# Mutating an antibody Fv against a Desulfobacteraceae nucleotidyltransferase

The starting design is an antibody Fv set against a nucleotidyltransferase, possibly a single domain of it, from unclassified Desulfobacteraceae. Every structure and binding outcome here is computed, not measured.

Target: MKRFLQKNREKILQLAYKHGASDVRVFDNPNPDHQNQIGFLVNLDQGRTLLDQGGLLMDLQELLNCEVYVFTEKGLKDDYRKRILKQAVVL

Starting design: VH: QVQLQESGPGLVKPSETLSLTCTVSGGSISGGSSEWGWIRQPPGKGLEWIGSIDVKKYTLYNPSLKSRVTISVDTSKNQFSLKMNSMTAADTAVYYCAREDYDDDDDDDLYYESYYFYWGQGTLVTVSS VL: QSALTQPPSVSGAPGQRVAISCTGSSANIGVWNDPHWYQQLPRTAPKLLIYGENKRSSGVPDRFSGSQSGTSASLVITGLQPEDEADYFCQSLDFRQFTFVFGTGTKVTVL

The predicted pose of the binder on its target:
Amino acid sequence: MKRFLQKNREKILQLAYKHGASDVRVFDNPNPDHQNQIGFLVNLDQGRTLLDQGGLLMDLQELLNCEVYVFTEKGLKDDYRKRILKQAVVL
Amino acid sequence: QVQLQESGPGLVKPSETLSLTCTVSGGSISGGSSEWGWIRQPPGKGLEWIGSIDVKKYTLYNPSLKSRVTISVDTSKNQFSLKMNSMTAADTAVYYCAREDYDDDDDDDLYYESYYFYWGQGTLVTVSS
Amino acid sequence: QSALTQPPSVSGAPGQRVAISCTGSSANIGVWNDPHWYQQLPRTAPKLLIYGENKRSSGVPDRFSGSQSGTSASLVITGLQPEDEADYFCQSLDFRQFTFVFGTGTKVTVL
């Protein structure tokens, strides 16, 4: 996990809370075609939509000034979910 | 059954603002976790997603259009609306409103696989002097 | 890129099999989701055909099916019928900006 993520931990968790996201975990380079990107794995509260997830992505990209992906555990395909759960680290 | 109907002007002058309204019937716009979208199609060309809104008024826009698009919802009228500034001839298209739905029929809920099942009939907007 | 790539046209005789490709990137096909497919008859709104993992929308005949491999997906029509002459679009979620993208469209002609 990158040092600047820890420096921004409180702001990241505040943005997650704003969008009804919890259990924030991080992992590196979720898109194999790109470098220097950060994956976030979250749980969304009941009643939240893809717009909350997309909004969180946009807020995190603005905060961190890098390419960001946001996933939910339930939304991931089985094989990818298993791989991400092994490498994801609690923020 | 949910039905959607677009309304608004068919002709807009260059540089002016397009305003369209989608009226929802056969269901409530404020019910559930539904998301409501605008999609356009230039004549003889493909579909382009413009943006979506939910009942909490959170929005998500196509990045190529974001600087000039606003989508809003009026729950008291059961309507949602599109405003697009600085119209040009390239914006001539059929504009559709639609409801975004999710696959919710098993325990492997892959809600990233959202789709548009309910569409309006579309309204042609021409941008011309 | 803001669009998924499809061939502009495909054709077949009645009863034949045609396949329509939809090509994207790892940000929008195959890793996190599969595309959906729409049929658009002339001067009408698109209608959902295939969604999720190859689920057919209500009333869609079983001669329509989807498949996916790598960052590409296909809509397959077997037993091609005259009424299948239409435009077909794929649609997916692009995870780089969390935005919906449609394919460039394919016209199916029945010979």

Binder residues are tagged HC (heavy chain) or LC (light chain) and numbered sequentially along each chain; untagged residues are the target's.

CDR-H1 and CDR-H2 sit around T49 and the helix starting at L50, which LC F98 and LC F100 also touch. Other light-chain residues cover the Y69/F71 strand and reach N31, D33, E67 and K77.

## Round 1: HC E35W, HC S52M, LC S26Y

HC E35 lies against T49, L50 and L51, hydrogen-bonding to the L50 backbone. HC S52 touches L51, and LC S26 hydrogen-bonds to N31 and D33. Swapping in these mutations is predicted to leave a far weaker binder. No reliable pose emerges, perhaps because the larger side chains crowd the interface.

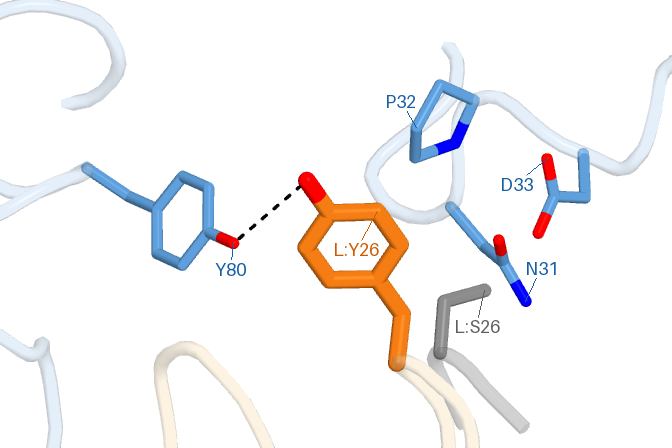
LC S26Y near N31, D33 and Y80, with the old side chain gray, the new one orange and target residues blue. Each close-up shows one of several predicted models, with close polar atoms joined by dashes; the discussion ignores those that don't recur across predictions.

## Round 2: HC Y58H, LC S26P, LC F95N

HC Y58 rests on D52, LC S26 bonds to N31 and D33, and LC F95 covers Y69 and F71. One would expect this variant to bind about as tightly as the running best. The histidine shifts to L51, the proline gives up the hydrogen bonds, and the asparagine keeps only Y69. A new bond from LC Q68 to K77 may compensate. The starting design stays.

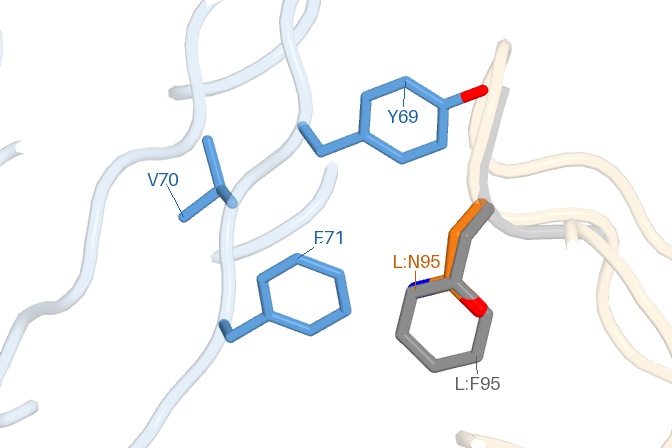
LC F95N beside Y69, V70 and F71.

## Round 3: HC L110H

HC L110, in CDR-H3, only grazes K74 and L76. The variant is predicted to bind more strongly than the running best. The histidine rests against D78 and hydrogen-bonds to it, suggesting that a polar ring suits this charged surface better than leucine. The mutation is carried forward.

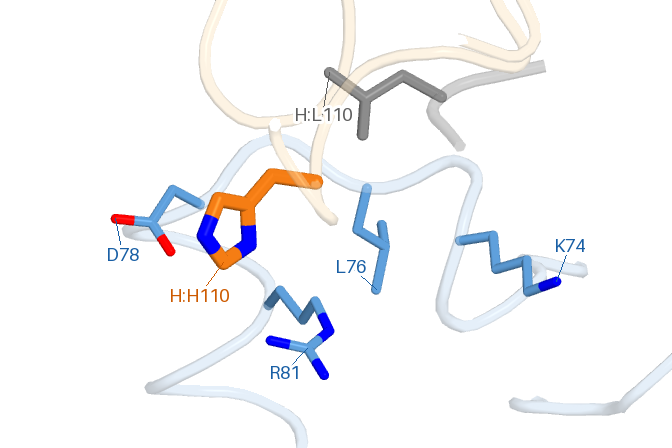
HC L110H near K74, L76, D78 and R81, with the old binder overlaid on the new pose.

## Round 4: HC Y111N, HC Y115R, LC L93I

HC Y111 skims K74, L76 and D78. HC Y115 and LC L93 both touch L50, the tyrosine also bonding to its backbone. In the model, this variant underperforms the running best. Arginine and isoleucine still reach L50, but the backbone bond is gone and the asparagine finds no stable partner. Putting charge beside a hydrophobic leucine may contribute.

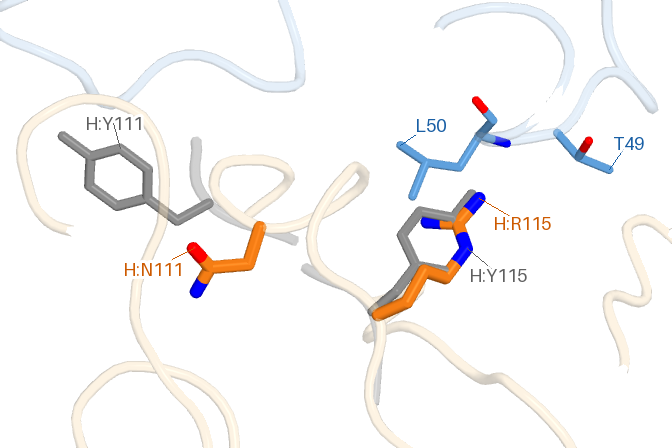
HC Y111N and HC Y115R near T49 and L50, with the old binder overlaid on the new pose.

## Round 5: LC F100D

LC F100, in CDR-L3, lies against L50. The predicted outcome is a much looser binder. Aspartate makes no lasting contact, HC Y115 comes off L50, and LC R96 loses its bond to H34. A carboxylate probably pays to shed water here while offering the leucine no greasy surface.

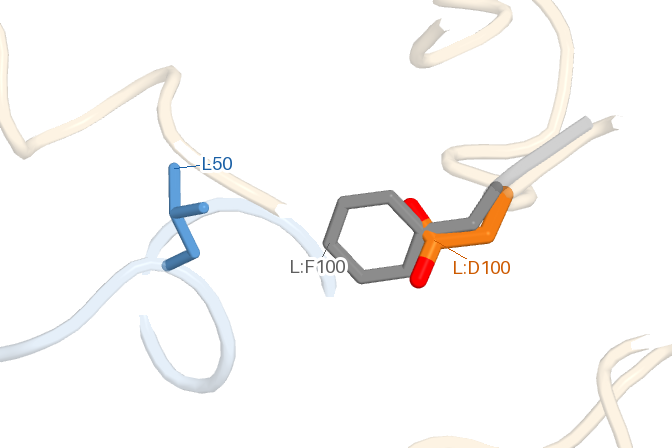
LC F100D beside L50.

## Round 6: HC D109Y, LC F98T, LC F100L

HC D109 has no regular partner, LC F98 spans L50, Q53, G54 and L57, and LC F100 touches L50. Under these mutations, predicted binding is far worse. The complex has no dependable pose. Removing both rings from the helix is a plausible cause, though no mutation is tested alone.

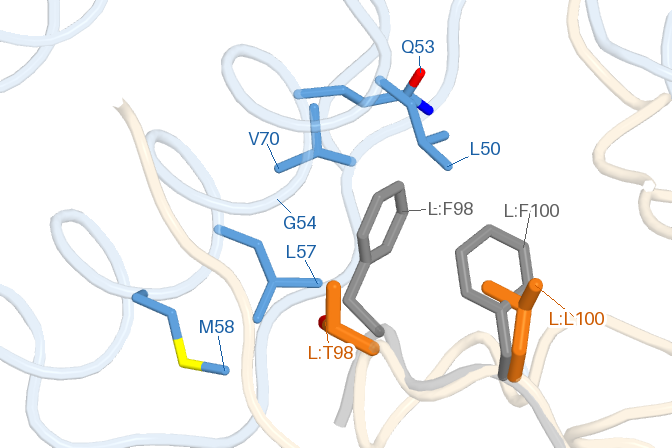
LC F98T and LC F100L near L50, Q53, G54 and L57, with the variant overlaid on the earlier pose.

## Round 7: HC Y111Q, LC F95S, LC R96K

HC Y111 brushes K74, L76 and D78, and LC F95 covers Y69 and F71. LC R96 touches H34, E67 and Y69, with a hydrogen bond to H34 and a salt bridge to E67. Swapping in all three should leave a much weaker binder, the model says. Glutamine makes no stable contact, serine loses F71, and lysine retains only the salt bridge. Thinner coverage of the strand may explain the drop.

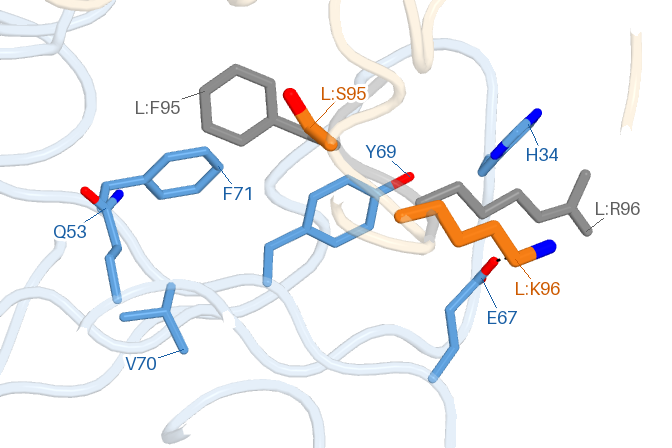
LC R96K and LC F95S near H34, E67, Y69 and F71.

## Round 8: HC L60F

HC L60, in CDR-H2, sits on L51 and G54. One would expect the variant to bind far more weakly than the running best. The ring adds M58, but HC E35 loses its hold on L50 and HC D54 its bond to T49. The extra bulk seems to displace neighbouring contacts.

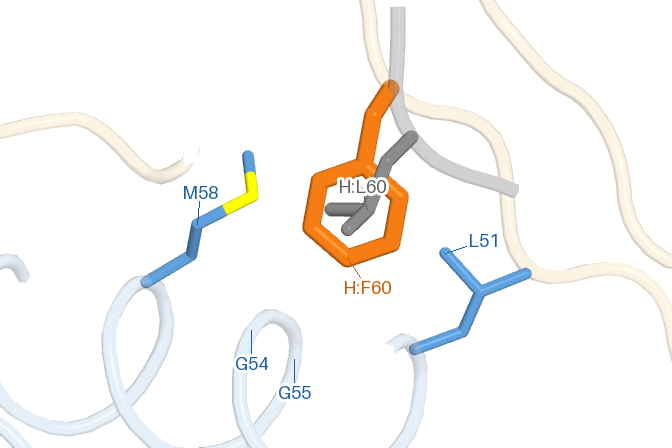
HC L60F against L51, G54 and M58.

## Round 9: HC D109E

HC D109 makes no sustained target contact. The variant's computed binding is about as strong as the running best's. Glutamate keeps the charge and likewise finds no partner, which probably explains the indifference, although HC E113 gains a bond to Q53. The mutation is not kept.

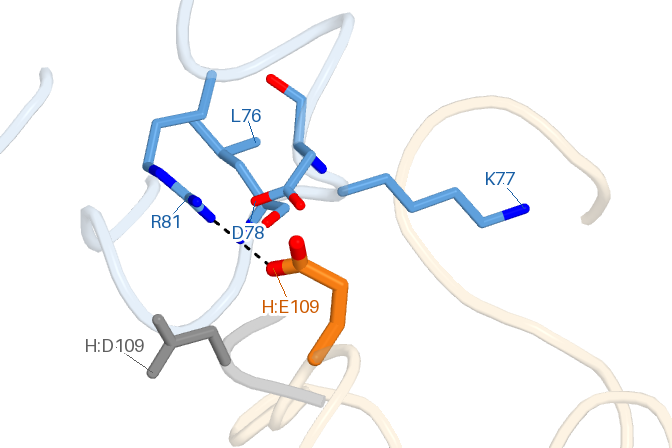
HC D109E near K77, D78 and R81, with the old binder overlaid on the new pose.

## Round 10: LC W32G

LC W32, in CDR-L1, touches P30, N31, Y69, F71 and Y80. This variant is predicted to outperform the running best. Glycine only brushes G75, L76 and K77, but LC V31 now reaches F71 and forms a backbone-to-backbone hydrogen bond with K77. HC E35 gains a bond to the L51 backbone. Despite its many contacts, the tryptophan may have prevented a closer fit. The mutation is carried forward.

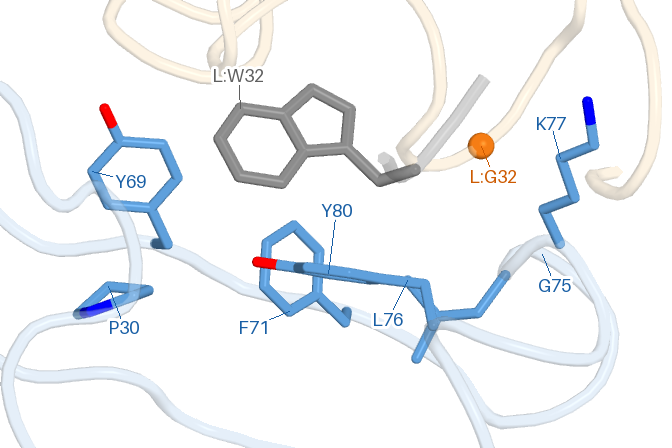
LC W32G among P30, Y69, F71, K77 and Y80.

## Round 11: LC E53D

LC E53, in CDR-L2, forms a salt bridge with K77. The forecast is a far looser binder than the running best. The bridge disappears, as do the bonds from LC V31 and LC Q68 to K77. Aspartate has the same charge but is one carbon shorter, and apparently cannot reach.

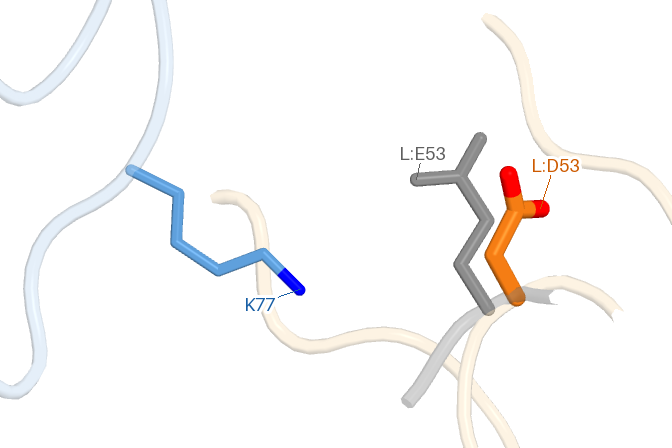
LC E53D near K77.

## Round 12: LC F95M

LC F95 lies on Y69 and F71. With methionine there, modelled binding is much worse. Both contacts persist, so they do not explain the loss, though HC E35 slips off L50. Asparagine was tolerated in round 2's combination, when LC W32 also covered this strand; the phenylalanine ring may matter more without it.

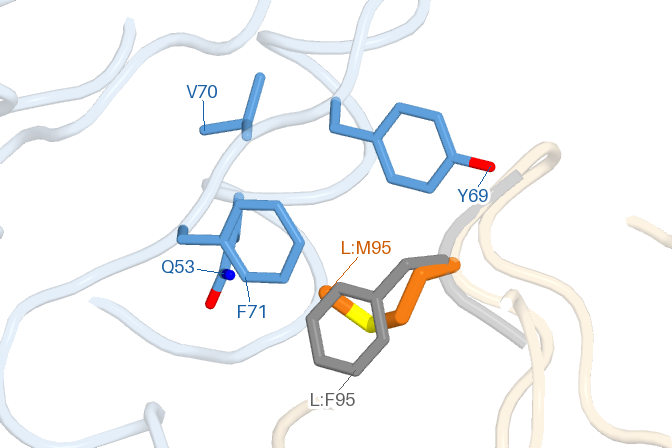
LC F95M beside Y69 and F71.

## Round 13: HC D54H

HC D54 hydrogen-bonds to T49 and touches L51, close to the like-charged D52. Swapping in histidine is predicted to weaken the binder. It scarcely meets L51, the T49 bond is lost, and HC E35 loses its backbone bonds to L50 and L51. These losses seem to outweigh any relief of repulsion.

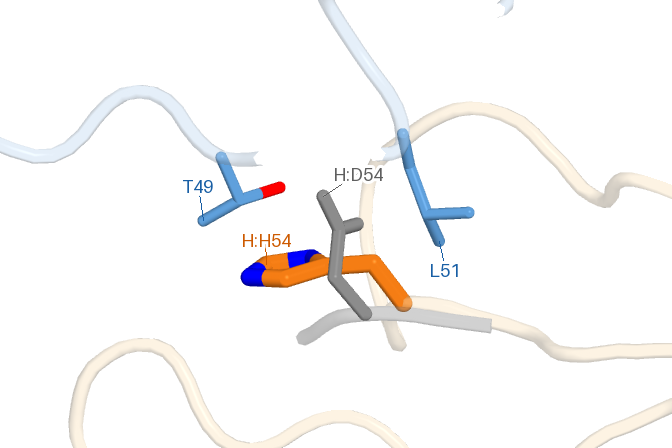
HC D54H near T49 and L51.

## Round 14: HC E35N, HC E113D, HC F117A

HC E35 contacts and hydrogen-bonds to T49, L50 and L51, the leucines through their backbone. HC E113 grazes K74 and G75, while HC F117 has no consistent partner. One would expect this variant to bind more tightly than the running best.

Asparagine keeps the T49 bond and L51 contact; the other two new residues make no stable contact. HC Y102 settles onto T49 and L50, and LC Q97 bonds to Q61, while HC D54 loses its T49 bond and HC Y115 leaves L50. The loops may fit better after repacking, but credit cannot be divided. All three are carried forward.

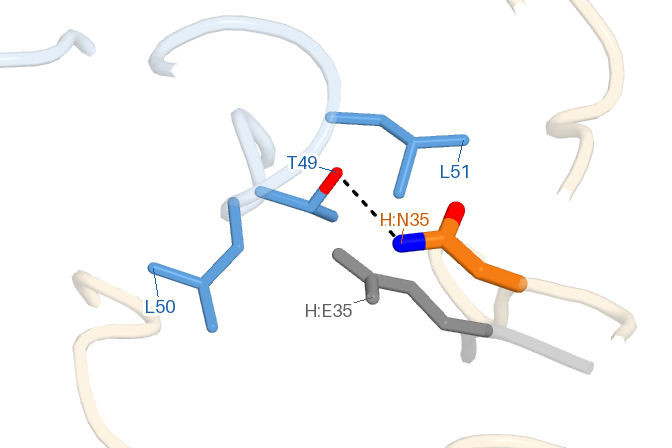
HC E35N beside T49, L50 and L51.

## Round 15: HC K56R, HC Y111L, LC F95A

HC K56 bridges to D52 near the like-charged R48, HC Y111 now skims R48 through L50, and LC F95 covers Y69 and F71. The variant is computed to bind far less strongly than the running best. Arginine keeps both charge interactions and leucine just brushes L50, but alanine loses F71. HC N35 and HC Y102 also release T49, so the cost may be shared between two patches.

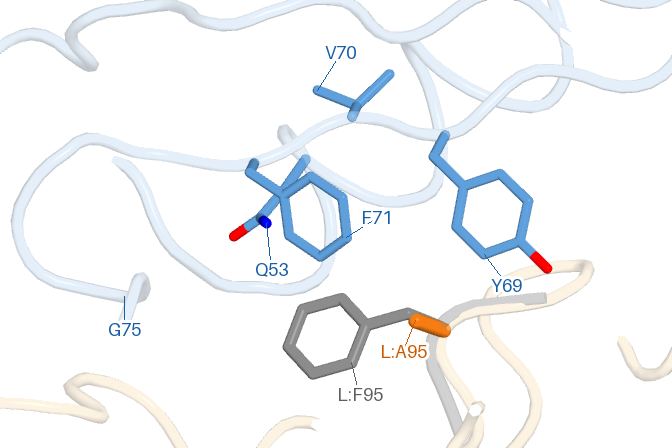
LC F95A near Y69 and F71.

## Round 16: HC Y58T, LC V31L, LC F95V

HC Y58 lightly touches K18, L51 and D52. LC V31 meets F71 and Y80 and pairs with the K77 backbone, while LC F95 rests on Y69 and F71. By prediction, this variant underperforms the running best. Threonine touches L51, valine keeps both aromatic partners, and leucine adds N31 but loses the backbone bond. That loss may matter, along with those of HC Y102 on L50 and LC Q97 on Q61.

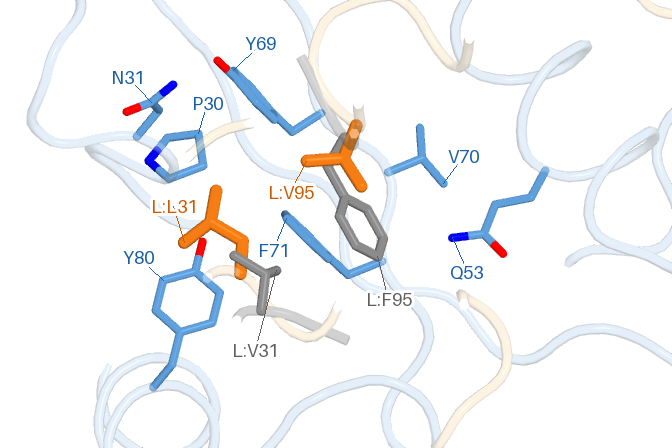
LC V31L and LC F95V near N31, Y69, F71 and Y80.

## Round 17: LC R96K

LC R96 hydrogen-bonds to H34, lies against it and Y69, and bridges to E67. The prediction is a looser binder than the running best. Lysine keeps only Y69, and HC Y102 and LC Q97 again lose L50 and Q61. As in round 7, lysine misses H34, suggesting that arginine's broad guanidinium group is needed to engage these partners together.

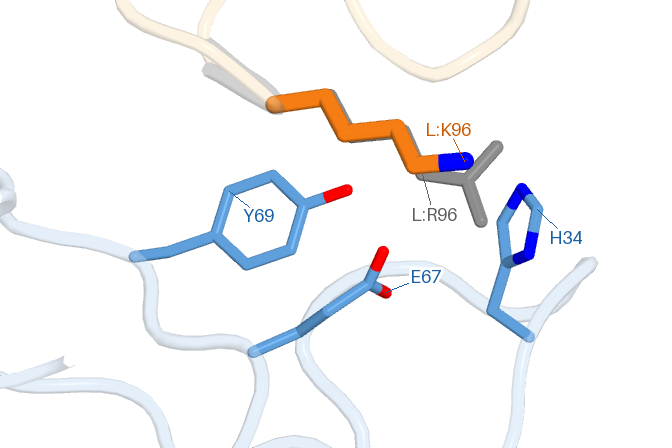
LC R96K near H34, E67 and Y69.

## The final design

The overall best comes from round 14 and carries HC E35N, HC L110H, HC E113D, HC F117A and LC W32G. It is predicted to bind far better than the start, with a confidently modelled interface. HC H110 now bonds to the L44 backbone instead of D78, so its first pairing is not the only one available.

Final design: VH: QVQLQESGPGLVKPSETLSLTCTVSGGSISGGSSNWGWIRQPPGKGLEWIGSIDVKKYTLYNPSLKSRVTISVDTSKNQFSLKMNSMTAADTAVYYCAREDYDDDDDDDHYYDSYYAYWGQGTLVTVSS VL: QSALTQPPSVSGAPGQRVAISCTGSSANIGVGNDPHWYQQLPRTAPKLLIYGENKRSSGVPDRFSGSQSGTSASLVITGLQPEDEADYFCQSLDFRQFTFVFGTGTKVTVL

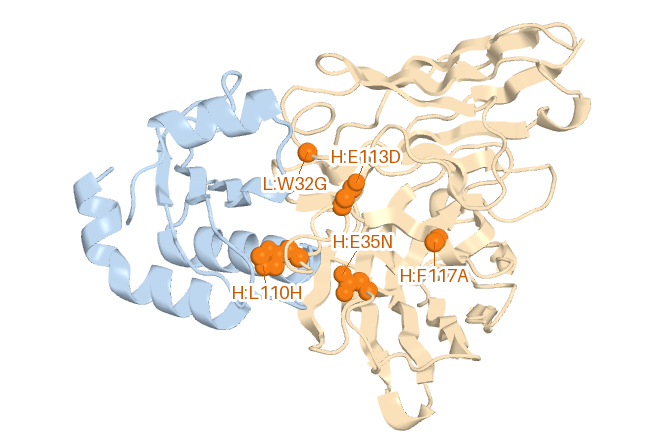
The whole final complex, target pale blue and binder pale orange, with side chains that differ from the start as orange spheres.

## What this target wants

The predictions favor hydrophobic cover on the L50 helix: aromatic rings at LC 98, LC 100 and HC 102, and leucine rather than phenylalanine at HC 60. At the helix's start they favor compact polar residues, with HC N35 bonding to T49 and aspartate kept at HC 54.

On the Y69/F71 strand they favor phenylalanine at LC 95 and valine at LC 31, with glycine at LC 32 apparently letting that loop pair with the K77 backbone. Charged partners need reach and shape: glutamate at LC 53 for K77, and arginine at LC 96 for E67 and H34. Histidine is preferred to leucine at HC 110.

The predictions argue against a carboxylate facing L50 from LC 100, extra bulk beside L51, and assuming that a same-charge swap is harmless within a salt bridge.